# Designing a Minibinder Against a UPF0033 Domain-Containing Protein

How can a small protein grip a surface built largely from short side chains? The site on this UPF0033 domain-containing protein was helical, with a nonpolar strip of alanine, valine and leucine bordered by charged residues. A binder had to bury that strip while leaving the nearby charges either paired or in contact with water.

Target sequence: MRPSGVLEVIEMIEQRRVPMAEADLVLVAAGATSHKFLELLAARDFERLVASLASDAHARFLLPHGLEEYDGRDAIVARIRSWFGSASVFDLAASTEDEVGMRHRISWRFNVVRDGSRQVIEQLVYLDLGPHGIERIDLLCSGFLAEPGVAAGPTQVFDAGDMGCADGLAQEFRRQIATVSIGESLEVVVSDPAAKEDLPSLARLLGQRITSTEAHDDGRLTITVERQK

Starting binder, 80 residues: EDMLQFLIKKFAKPLAATTDQDVIKLIKKNFNFVAKKLIDIDMIDDEKERKEKYKDLLKEADKRLKMIEKKVEAARKANQ

In silico complex, binder last:
């Protein structure tokens, strides 16, 4: 085989790979688009959310009351806005993103306050992406659900024991305070010396209010946190 | 729209030219960065600002492609 023939074969093999490489990059771009959709939704940036959809996008929303279908990005986003636009608190509590073949799957859980009531909603979507944006949204919705709580019950207690920041205290505190209704309080009991100093600052950083601190003879500290948001 | 197709074609050439998995990951990472920026620029309402940002993105993409081409060539030489 002559040296020029080897170079021609190499070039031919590389040219055959170009369509697969382009397909791979289409998938990378689709992932960037899907992630952007969640970012915009969580920010309630409905104008940019509209822009992320193809002009002729189609949505199927399976809601607790039944299936709704929408044609056109404006109608789709108007419906999404009707769910979340007026909530006084709107917080992304959890999300997942994955691929199922050529489709992108996203799930999210939002903690919201609607009409003075603390609620949770979870939705699962499949997105089909095209050259002009998101073309199809298939959504399954949990509905808005009241958070579990005790009407007229005692103040909720989170006994952290000797848990410190290295043991995940901050993450668990975030989880616990989210279960408390706005205006209600969480009592946090800590023994760890660093946690006693750090927890009040964490609560304030998260926008909550410390209403009392009580030291006990056995070295425990009870910090009462009123949920503001 | 035409910008995304253009960038896909530009990054596909070096991606097709290597089998080195570290270089492949690098190319995909750099393309992902550029694609995310393109999505943000497409959403800018002001036409003048949007066109200026497209020019900046193309310069950034070219810079990244030149670095990528060096990495592809280096990986090719390492396999000889």
């Amino acid at each position: 085989m002559r040296p020029s023939g080897v170079l021609e074969v190499i070039e031919m093999i590389e040219q055959r790979r170009v369509p697969m490489a382009e397909a791979d990059l289409v998938l990378v771009a689709a992932g960037a688009t899907s992630h952007k959709f969640l970012e915009l939704l969580a920010a309630r940036d409905f104008e940019r959310l509209v822009a992320s959809l193809a002009s002729d996008a189609h949505a199927r929303f399976l809601l607790p009351h039944g299936l709704e279908e929408y044609d056109g990005r404006d109608a789709i986003v108007a419906r999404i806005r009707s769910w979340f636009g007026s909530a006084s608190v709107f917080d992304l509590a959890a999300s997942t993103e994955d691929e199922v073949g050529m489709r992108h799957r996203i799930s999210w859980r939002f903690n919201v306050v609607r009409d003075g009531s603390r609620q949770v909603i979870e939705q699962l979507v499949y997105l089909d992406l095209g050259p002009h944006g998101i073309e199809r949204i298939d959504l399954l919705c949990s509905g808005f659900l009241a958070e579990p709580g005790v009407a007229a019950g005692p103040t909720q207690v989170f006994d952290a024991g000797d848990m410190g920041c290295a043991d995940g205290l901050a993450q668990e505190f975030r989880r616990q305070i989210a279960t408390v209704s706005i205006g209600e309080s969480l009592e946090v009991v800590v023994s760890d010396p660093a946690a006693k100093e750090d927890l009040p600052s964490l609560a304030r950083l998260l926008g909550q209010r410390i209403t009392s601190t009580e030291a006990h003879d056995d070295g425990r500290l009870t910090i009462t946190v009123e949920r503001q948001k | 729209e035409d910008m995304l197709q253009f960038l896909i074609k530009k990054f596909a050439k070096p991606l097709a030219a290597t089998t080195d998995q570290d270089v492949i990951k690098l190319i995909k990472k750099n393309f992902n960065f550029v694609a995310k920026k393109l999505i943000d620029i497409d959403m800018i309402d002001d036409e003048k600002e949007r066109k200026e940002k497209y020019k900046d993105l193309l310069k950034e993409a070219d810079k990244r492609l030149k670095m990528i081409e060096k990495k592809v060539e280096a990986a090719r030489k390492a396999n000889q």

All structures here were computed, and the effect of each sequence change was inferred from the predicted interface rather than measured.

In the starting model, the binder's first helix laid Leu4, Ile8, Ala12, Leu15 and Ala16 along the target between Arg17 and Ala29. Its second helix continued the nonpolar face with Phe31, Ile39 and Met43. Binder Lys28, Asp40 and Arg76 formed salt bridges with target Asp24, Lys36 and Glu14, respectively. Each design was made from, and compared with, the best one so far, called the baseline.

## Design 1: E1R, K28L and K36T

Together, E1R, K28L and K36T produced far looser predicted binding than the baseline. Binder Glu1 had only grazed the target, and binder Lys36 had rested on target Ala32. Binder Lys28 had lain against target Val28 and paired with Asp24, a charge that leucine cannot balance. That may have mattered, but the variant could not be placed reliably, so its contacts were unknown. The baseline stood.

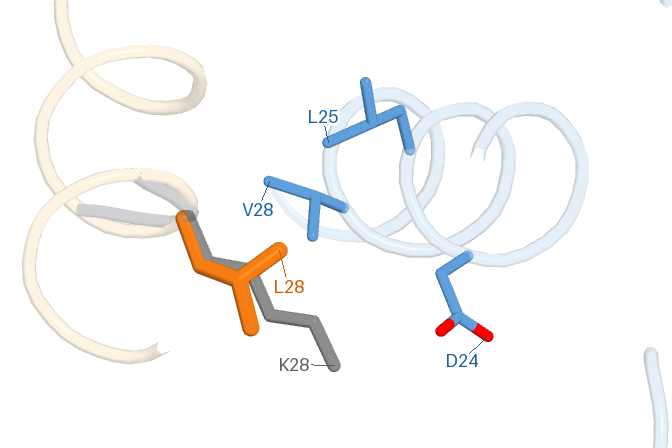
K28L overlaid on the earlier pose near target Asp24, Leu25 and Val28, with the old side chain gray, the new one orange and target residues blue. Throughout, dashed lines are the polar contacts of just the one model drawn; the text goes by what most predictions agree on, which may be fewer bonds.

## Design 2: A16D and D40K

With A16D and D40K, the binder was predicted to rank far below the baseline, and no dependable pose emerged. Binder Ala16 had fitted against target Arg17 and Val18, where a carboxylate might be costly to bury. D40K turned the partner of target Lys36 into a like charge. Either mutation could have caused the decline, and neither was kept.

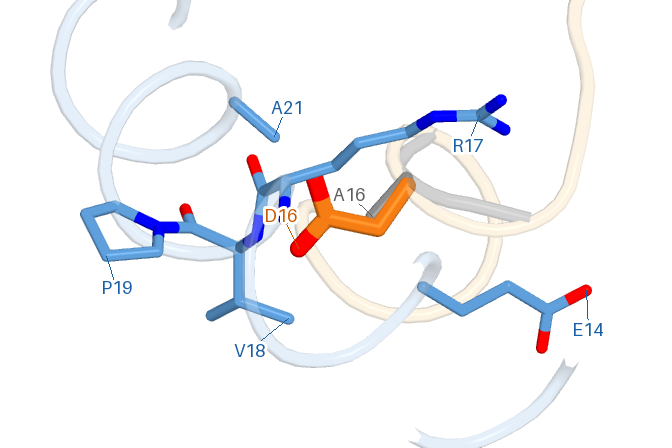
A16D overlaid on the earlier pose near target Glu14, Arg17, Val18 and Ala21.

## Design 3: F11L, T19S and F31Y

The F11L, T19S and F31Y substitutions sharply reduced predicted affinity and were discarded. Binder Phe11 and Thr19 had been marginal to the interface, whereas Phe31 had covered target Leu25, Val28 and Ala29. A tyrosine hydroxyl might lack a hydrogen-bond partner on that nonpolar patch, although the new pose was too uncertain to show this.

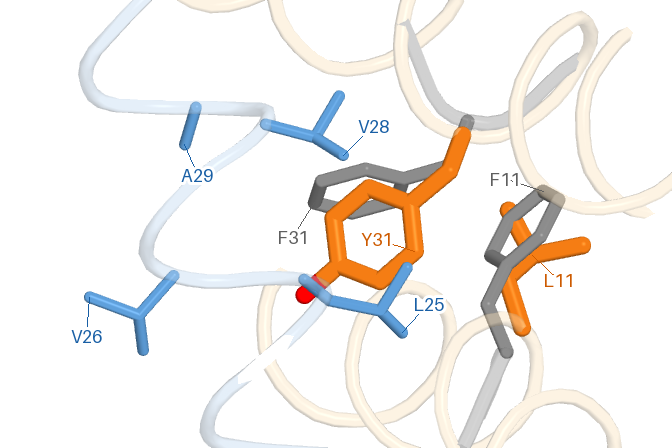
F31Y and F11L overlaid on the earlier pose near target Leu25, Val26, Val28 and Ala29.

## Design 4: D2S, T19D and K36L

Carrying D2S, T19D and K36L, the binder was predicted to bind better than the baseline. In a binder loop, Thr19 had merely brushed target Arg17, but Asp19 formed a salt bridge with it, while the backbone hydrogen bond from binder Ala16 to that arginine disappeared. Binder Leu36 kept the contact with target Ala32, now offering a wholly nonpolar side chain to its methyl group. Binder position 2 made no lasting contact before or after.

The charge pair and the leucine were both plausible contributors, though neither was tested alone. This design became the baseline.

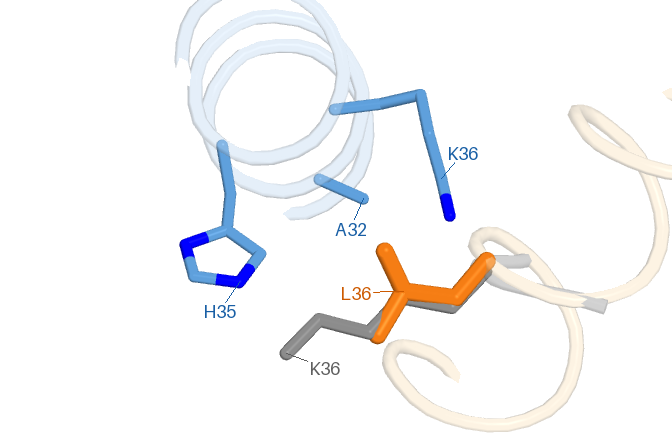
K36L beside target Ala32, His35 and Lys36.

## Design 5: A12D and L15V

In silico, the affinity of the A12D and L15V variant declined steeply, leaving no trustworthy pose. Binder Ala12 had sat against target Ala21 and Glu22, so aspartate probably brought both crowding and a like charge. At binder position 15, the shorter valine may have failed to reach target Ala21 and Leu25 as leucine had. The baseline was retained.

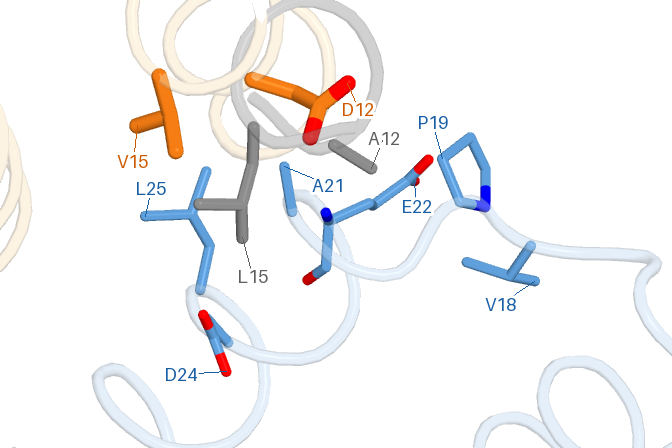
A12D and L15V near target Ala21, Glu22, Asp24 and Leu25.

## Design 6: A16E, I39L and M43D

Compared with the baseline, A16E, I39L and M43D produced much looser modelled binding and were dropped. The binder shifted, and its position 16 moved from target Arg17 and Val18 to Ala21. Binder Leu39 kept target Ala32 but lost Thr33 and Lys36. Binder Met43 had lain across target Leu40, Arg48 and Ser52, whereas Asp43 retained Arg48 and paired with target Lys36.

That new salt bridge evidently did not compensate for the wider disruption, which included losing the bridge from binder Asp19 to target Arg17.

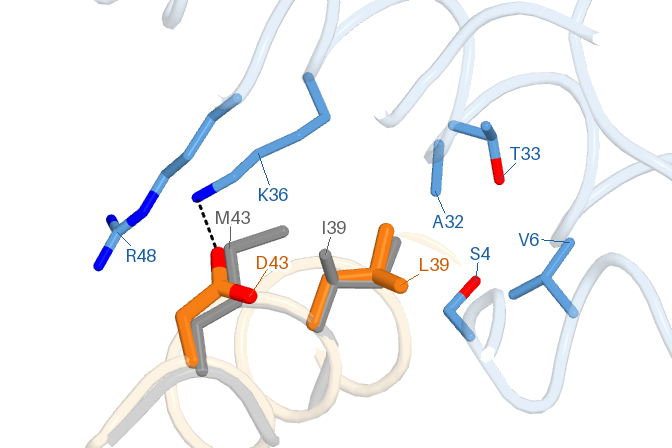
I39L and M43D near target Ala32, Thr33, Lys36 and Arg48, with the old binder overlaid on the new pose.

## Design 7: R50K and A61V

With R50K and A61V, the binder ranked roughly alongside the baseline in the prediction. Both positions lay in the binder's third helix, and neither engaged the target steadily before or after. The salt bridge from binder Arg76 to target Glu14 vanished, suggesting that it contributed little. The baseline did not change.

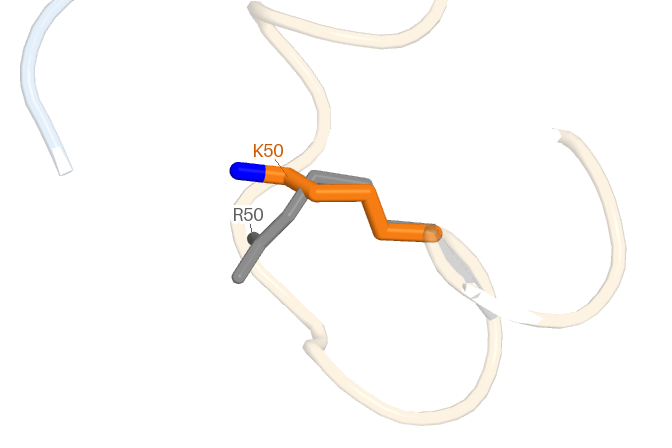
R50K with the old binder overlaid on the new pose and no target residue near enough to draw.

## Design 8: A16S and I39V

The A16S and I39V substitutions reduced computed affinity and were not kept. Binder Ser16 preserved the packing against target Arg17 and Val18 and regained the backbone hydrogen bond to Arg17. Binder Val39, a carbon smaller than isoleucine, still met target Lys36 but no longer reached Ala32 or Thr33. That lost packing seemed the likelier cause, although the bridge from binder Arg76 to target Glu14 also disappeared.

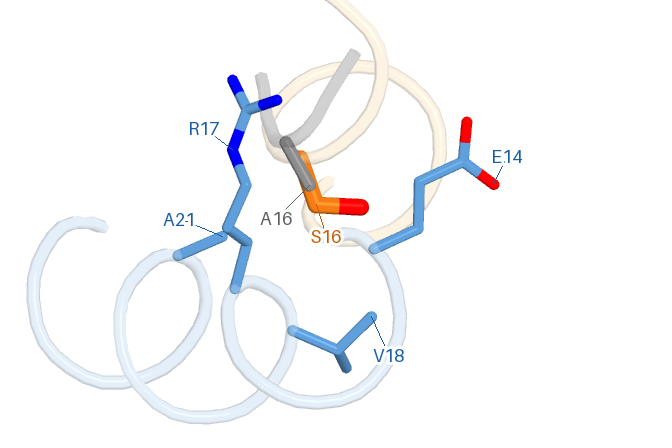
A16S beside target Glu14, Arg17, Val18 and Ala21.

## Design 9: K28N and I39T

Carrying K28N and I39T, the binder was expected to bind worse than the baseline, which stayed in place. Neutral binder Asn28 gave up the salt bridge to target Asp24 and only skimmed Leu25 and Val28. Binder Thr39, like valine before it, retained only target Lys36. Backbone hydrogen bonds to target Arg17 appeared, as did a bridge from binder Asp40 to target Arg48, but they apparently could not offset the losses.

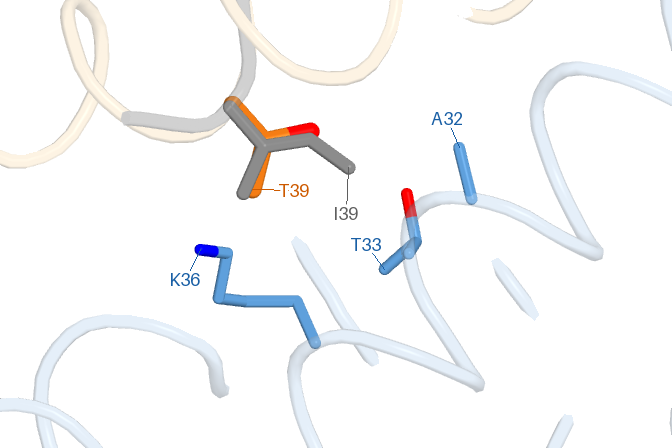
I39T beside target Ala32, Thr33 and Lys36.

## Design 10: A12N and M43Q

In silico, affinity fell far below the baseline with A12N and M43Q, so both were dropped. Binder Asn12 held target Glu22 but lost Ala21, and binder Gln43 left target Leu40 and Ser52, scarcely reaching Arg48. The binder moved, pulling its Leu15 off target Ala21 and its Ala16 off target Arg17 and Val18. Each mutation put a polar amide where a nonpolar group had packed, which plausibly made burial less favorable.

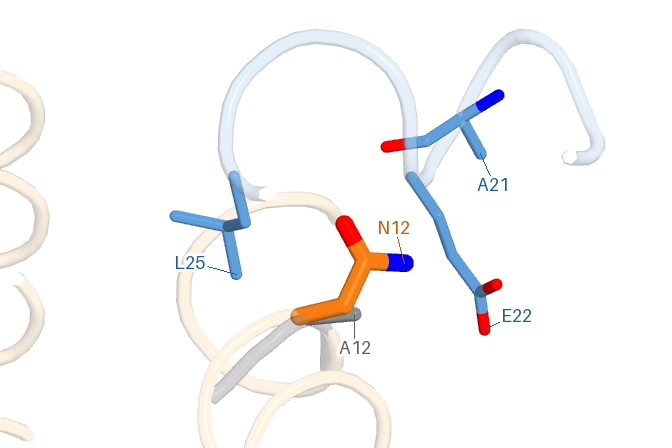
A12N near target Ala21, Glu22 and Leu25, with the old binder overlaid on the new pose.

## Design 11: E1M and A61V

E1M and A61V produced tighter predicted binding than the baseline. Neither binder position, at the N-terminus or in the third helix, made sustained contact with the target in either form. Elsewhere, binder Lys9 gained a salt bridge to target Glu22, and binder Ala16 recovered its backbone hydrogen bond to target Arg17.

The contacts did not explain how the mutations brought this about. A61V had also appeared in Design 7, but never alone, so credit could not be assigned. This design became the baseline.

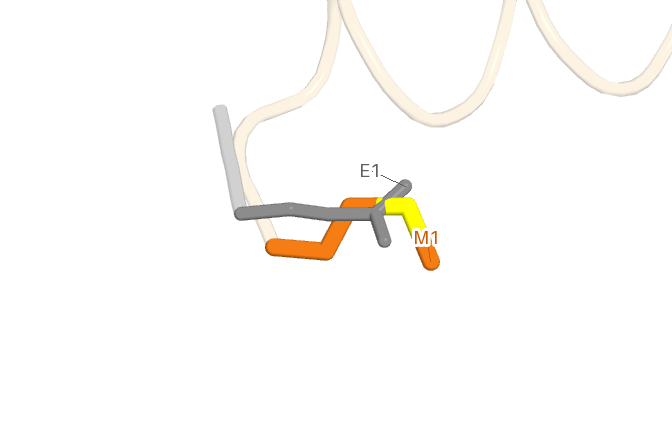
E1M, with no target residue near enough to draw.

## Design 12: L15M, A35F and D40Y

With L15M, A35F and D40Y, the binder's predicted rank was far below the baseline, and none was retained. Binder Met15 kept leucine's contacts with target Ala21 and Leu25. Binder Phe35 pressed against target Ala29 and Ala32, which alanine had hardly reached, and binder Tyr40 replaced the salt bridge to target Lys36 with a hydrogen bond and packing.

Meanwhile, binder Leu4 lost target Ala29, and binder Ile39 lost target Ala32 and Thr33. The added rings may have gained their contacts by propping neighboring side chains away from the surface.

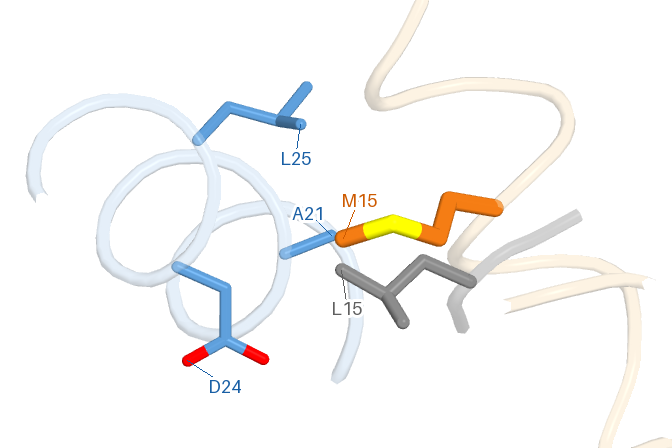
L15M beside target Ala21, Asp24 and Leu25.

## Design 13: L15N and A16S

The L15N and A16S substitutions greatly reduced modelled affinity and left the binder's placement uncertain. Serine at binder position 16 had preserved local contacts in Design 8, so suspicion fell more on Asn15, a short polar residue poorly suited to covering target Ala21 and Leu25. The baseline stood.

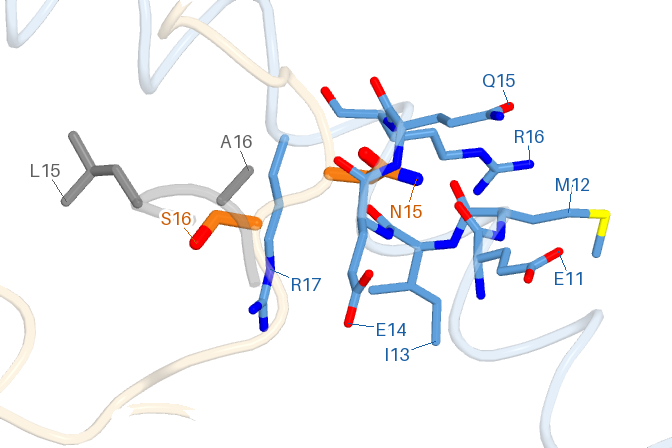
A16S and L15N overlaid on the earlier pose, with target residues Glu11 through Arg17.

## Design 14: L4Y, K9E and A16G

Carrying L4Y, K9E and A16G, the binder was predicted to bind far worse, with no credible pose. Tyrosine added bulk where binder Leu4 had met target Ala29, and K9E put an acid opposite target Glu22. Glycine, a poor helix former, removed the methyl group beside target Arg17 and Val18. Any of these could have hurt, and all were discarded.

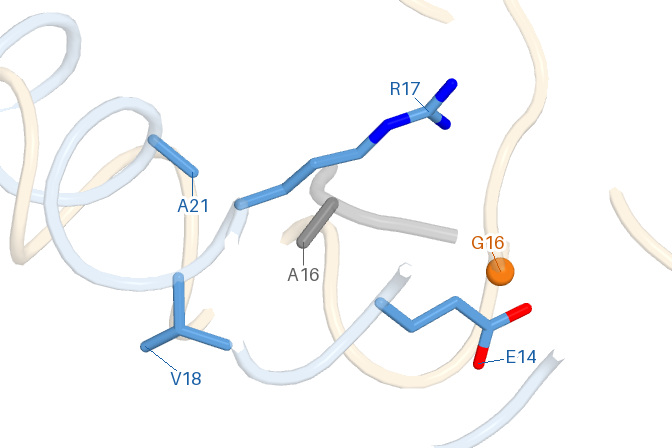
A16G overlaid on the earlier pose near target Glu14, Arg17, Val18 and Ala21.

## Design 15: F11M and I39K

In silico, the affinity of the F11M and I39K variant declined greatly relative to the baseline. Binder position 11 remained at the fringe of target Leu25. Binder Lys39 kept target Thr33 but lost Ala32 and Lys36, and binder Met43 slipped off target Ser52. A positive charge near target Lys36 probably compounded the loss of nonpolar packing. Neither mutation was carried forward.

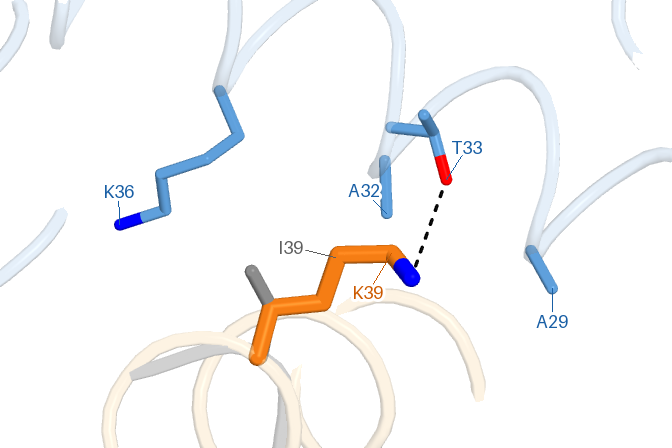
I39K near target Ala29, Ala32, Thr33 and Lys36, with the old binder overlaid on the new pose.

## Design 16: L4Y, F11M and K28R

L4Y, F11M and K28R produced far looser computed binding, and the baseline remained. Arginine preserved the charge that had paired binder Lys28 with target Asp24, although in a bulkier group. L4Y, near target Ala29, and F11M, near target Leu25, had each appeared in another unfavorable combination. Without a reliable pose, the cause stayed unresolved.

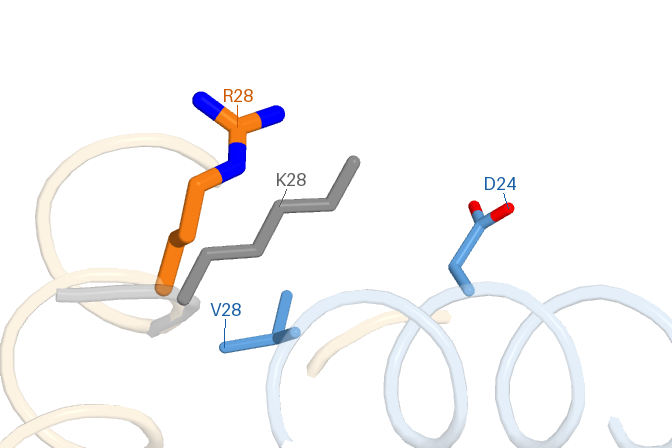
K28R overlaid on the earlier pose near target Asp24 and Val28.

## Design 17: A16D, D19E and F31L

With A16D, D19E and F31L, the binder was predicted to rank far beneath the baseline, and its pose shifted. Binder Asp16 left target Arg17 and Val18, and binder Glu19 made no bridge to target Arg17 despite keeping the negative charge. Binder Leu31 held target Leu25 and Val28 but lost Ala29, while binder Ile8 lost target Leu25.

Conserving charge or nonpolar character was apparently not enough once the geometry changed. The mutations were set aside.

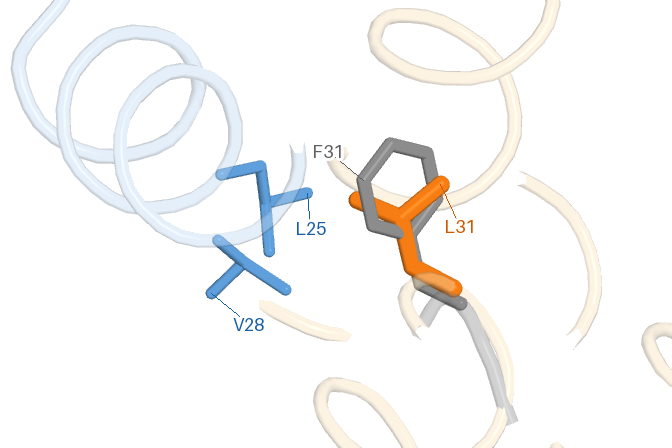
F31L near target Leu25 and Val28, with the old binder overlaid on the new pose.

## Design 18: L15Q, D19F and L36I

The L15Q, D19F and L36I substitutions strongly reduced predicted affinity, and no well-defined complex emerged. Binder Gln15 was polar where leucine had covered target Ala21 and Leu25, and binder Phe19 could not form a salt bridge with target Arg17. L36I altered the branching of a side chain that had rested on target Ala32 and His35. Their effects could not be separated, and none was kept.

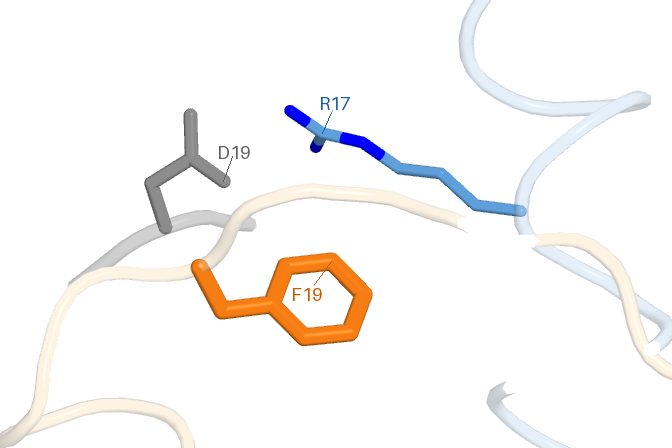
D19F overlaid on the earlier pose beside target Arg17.

## The Resulting Binder: E1M, D2S, T19D, K36L and A61V

Design 11 was the best overall, with a confidently modelled interface and far better predicted binding than the start.

Final sequence: MSMLQFLIKKFAKPLAATDDQDVIKLIKKNFNFVALKLIDIDMIDDEKERKEKYKDLLKEVDKRLKMIEKKVEAARKANQ

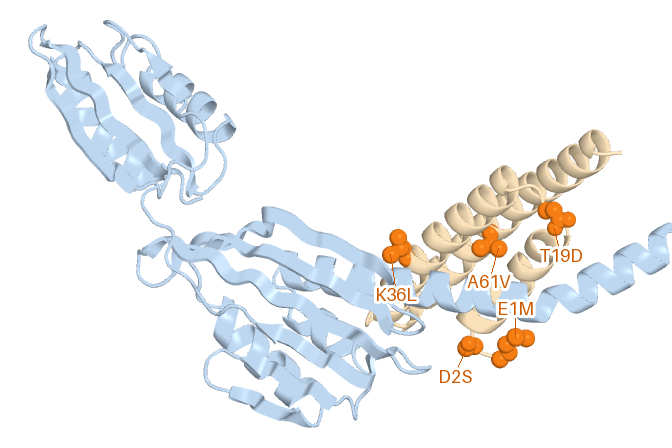
The whole final complex, with the target pale blue, the binder pale orange and side chains that differ from the start as orange spheres.

## What This Target Wanted From a Binder

The predictions favored a closely fitted nonpolar face across the binder's first two helices. Binder Leu4, Ile8, Leu15 and Phe31 covered the target strip from Ala21 to Ala29, with small alanines at binder positions 12 and 16. Farther along, binder Leu36 met target Ala32 and His35, binder Ile39 spanned target Ala32, Thr33 and Lys36, and the long binder Met43 reached target Leu40, Arg48, Ala51 and Ser52.

Around that face, they favored complementary charges: lysines at binder positions 9 and 28 for target Glu22 and Asp24, and aspartates at binder positions 19 and 40 for target Arg17 and Lys36.

They disfavored designs with acids at binder positions 12 or 16, polar residues at 15 or 43, substitutes for Phe31 or Ile39, added aromatic bulk at 4, 35 or 40, or broken charge pairs at 9, 19, 28 or 40. Because mutations always came in groups, each preference was an inference, but together they pointed to preserving the nonpolar fit and matching the charges at its edge.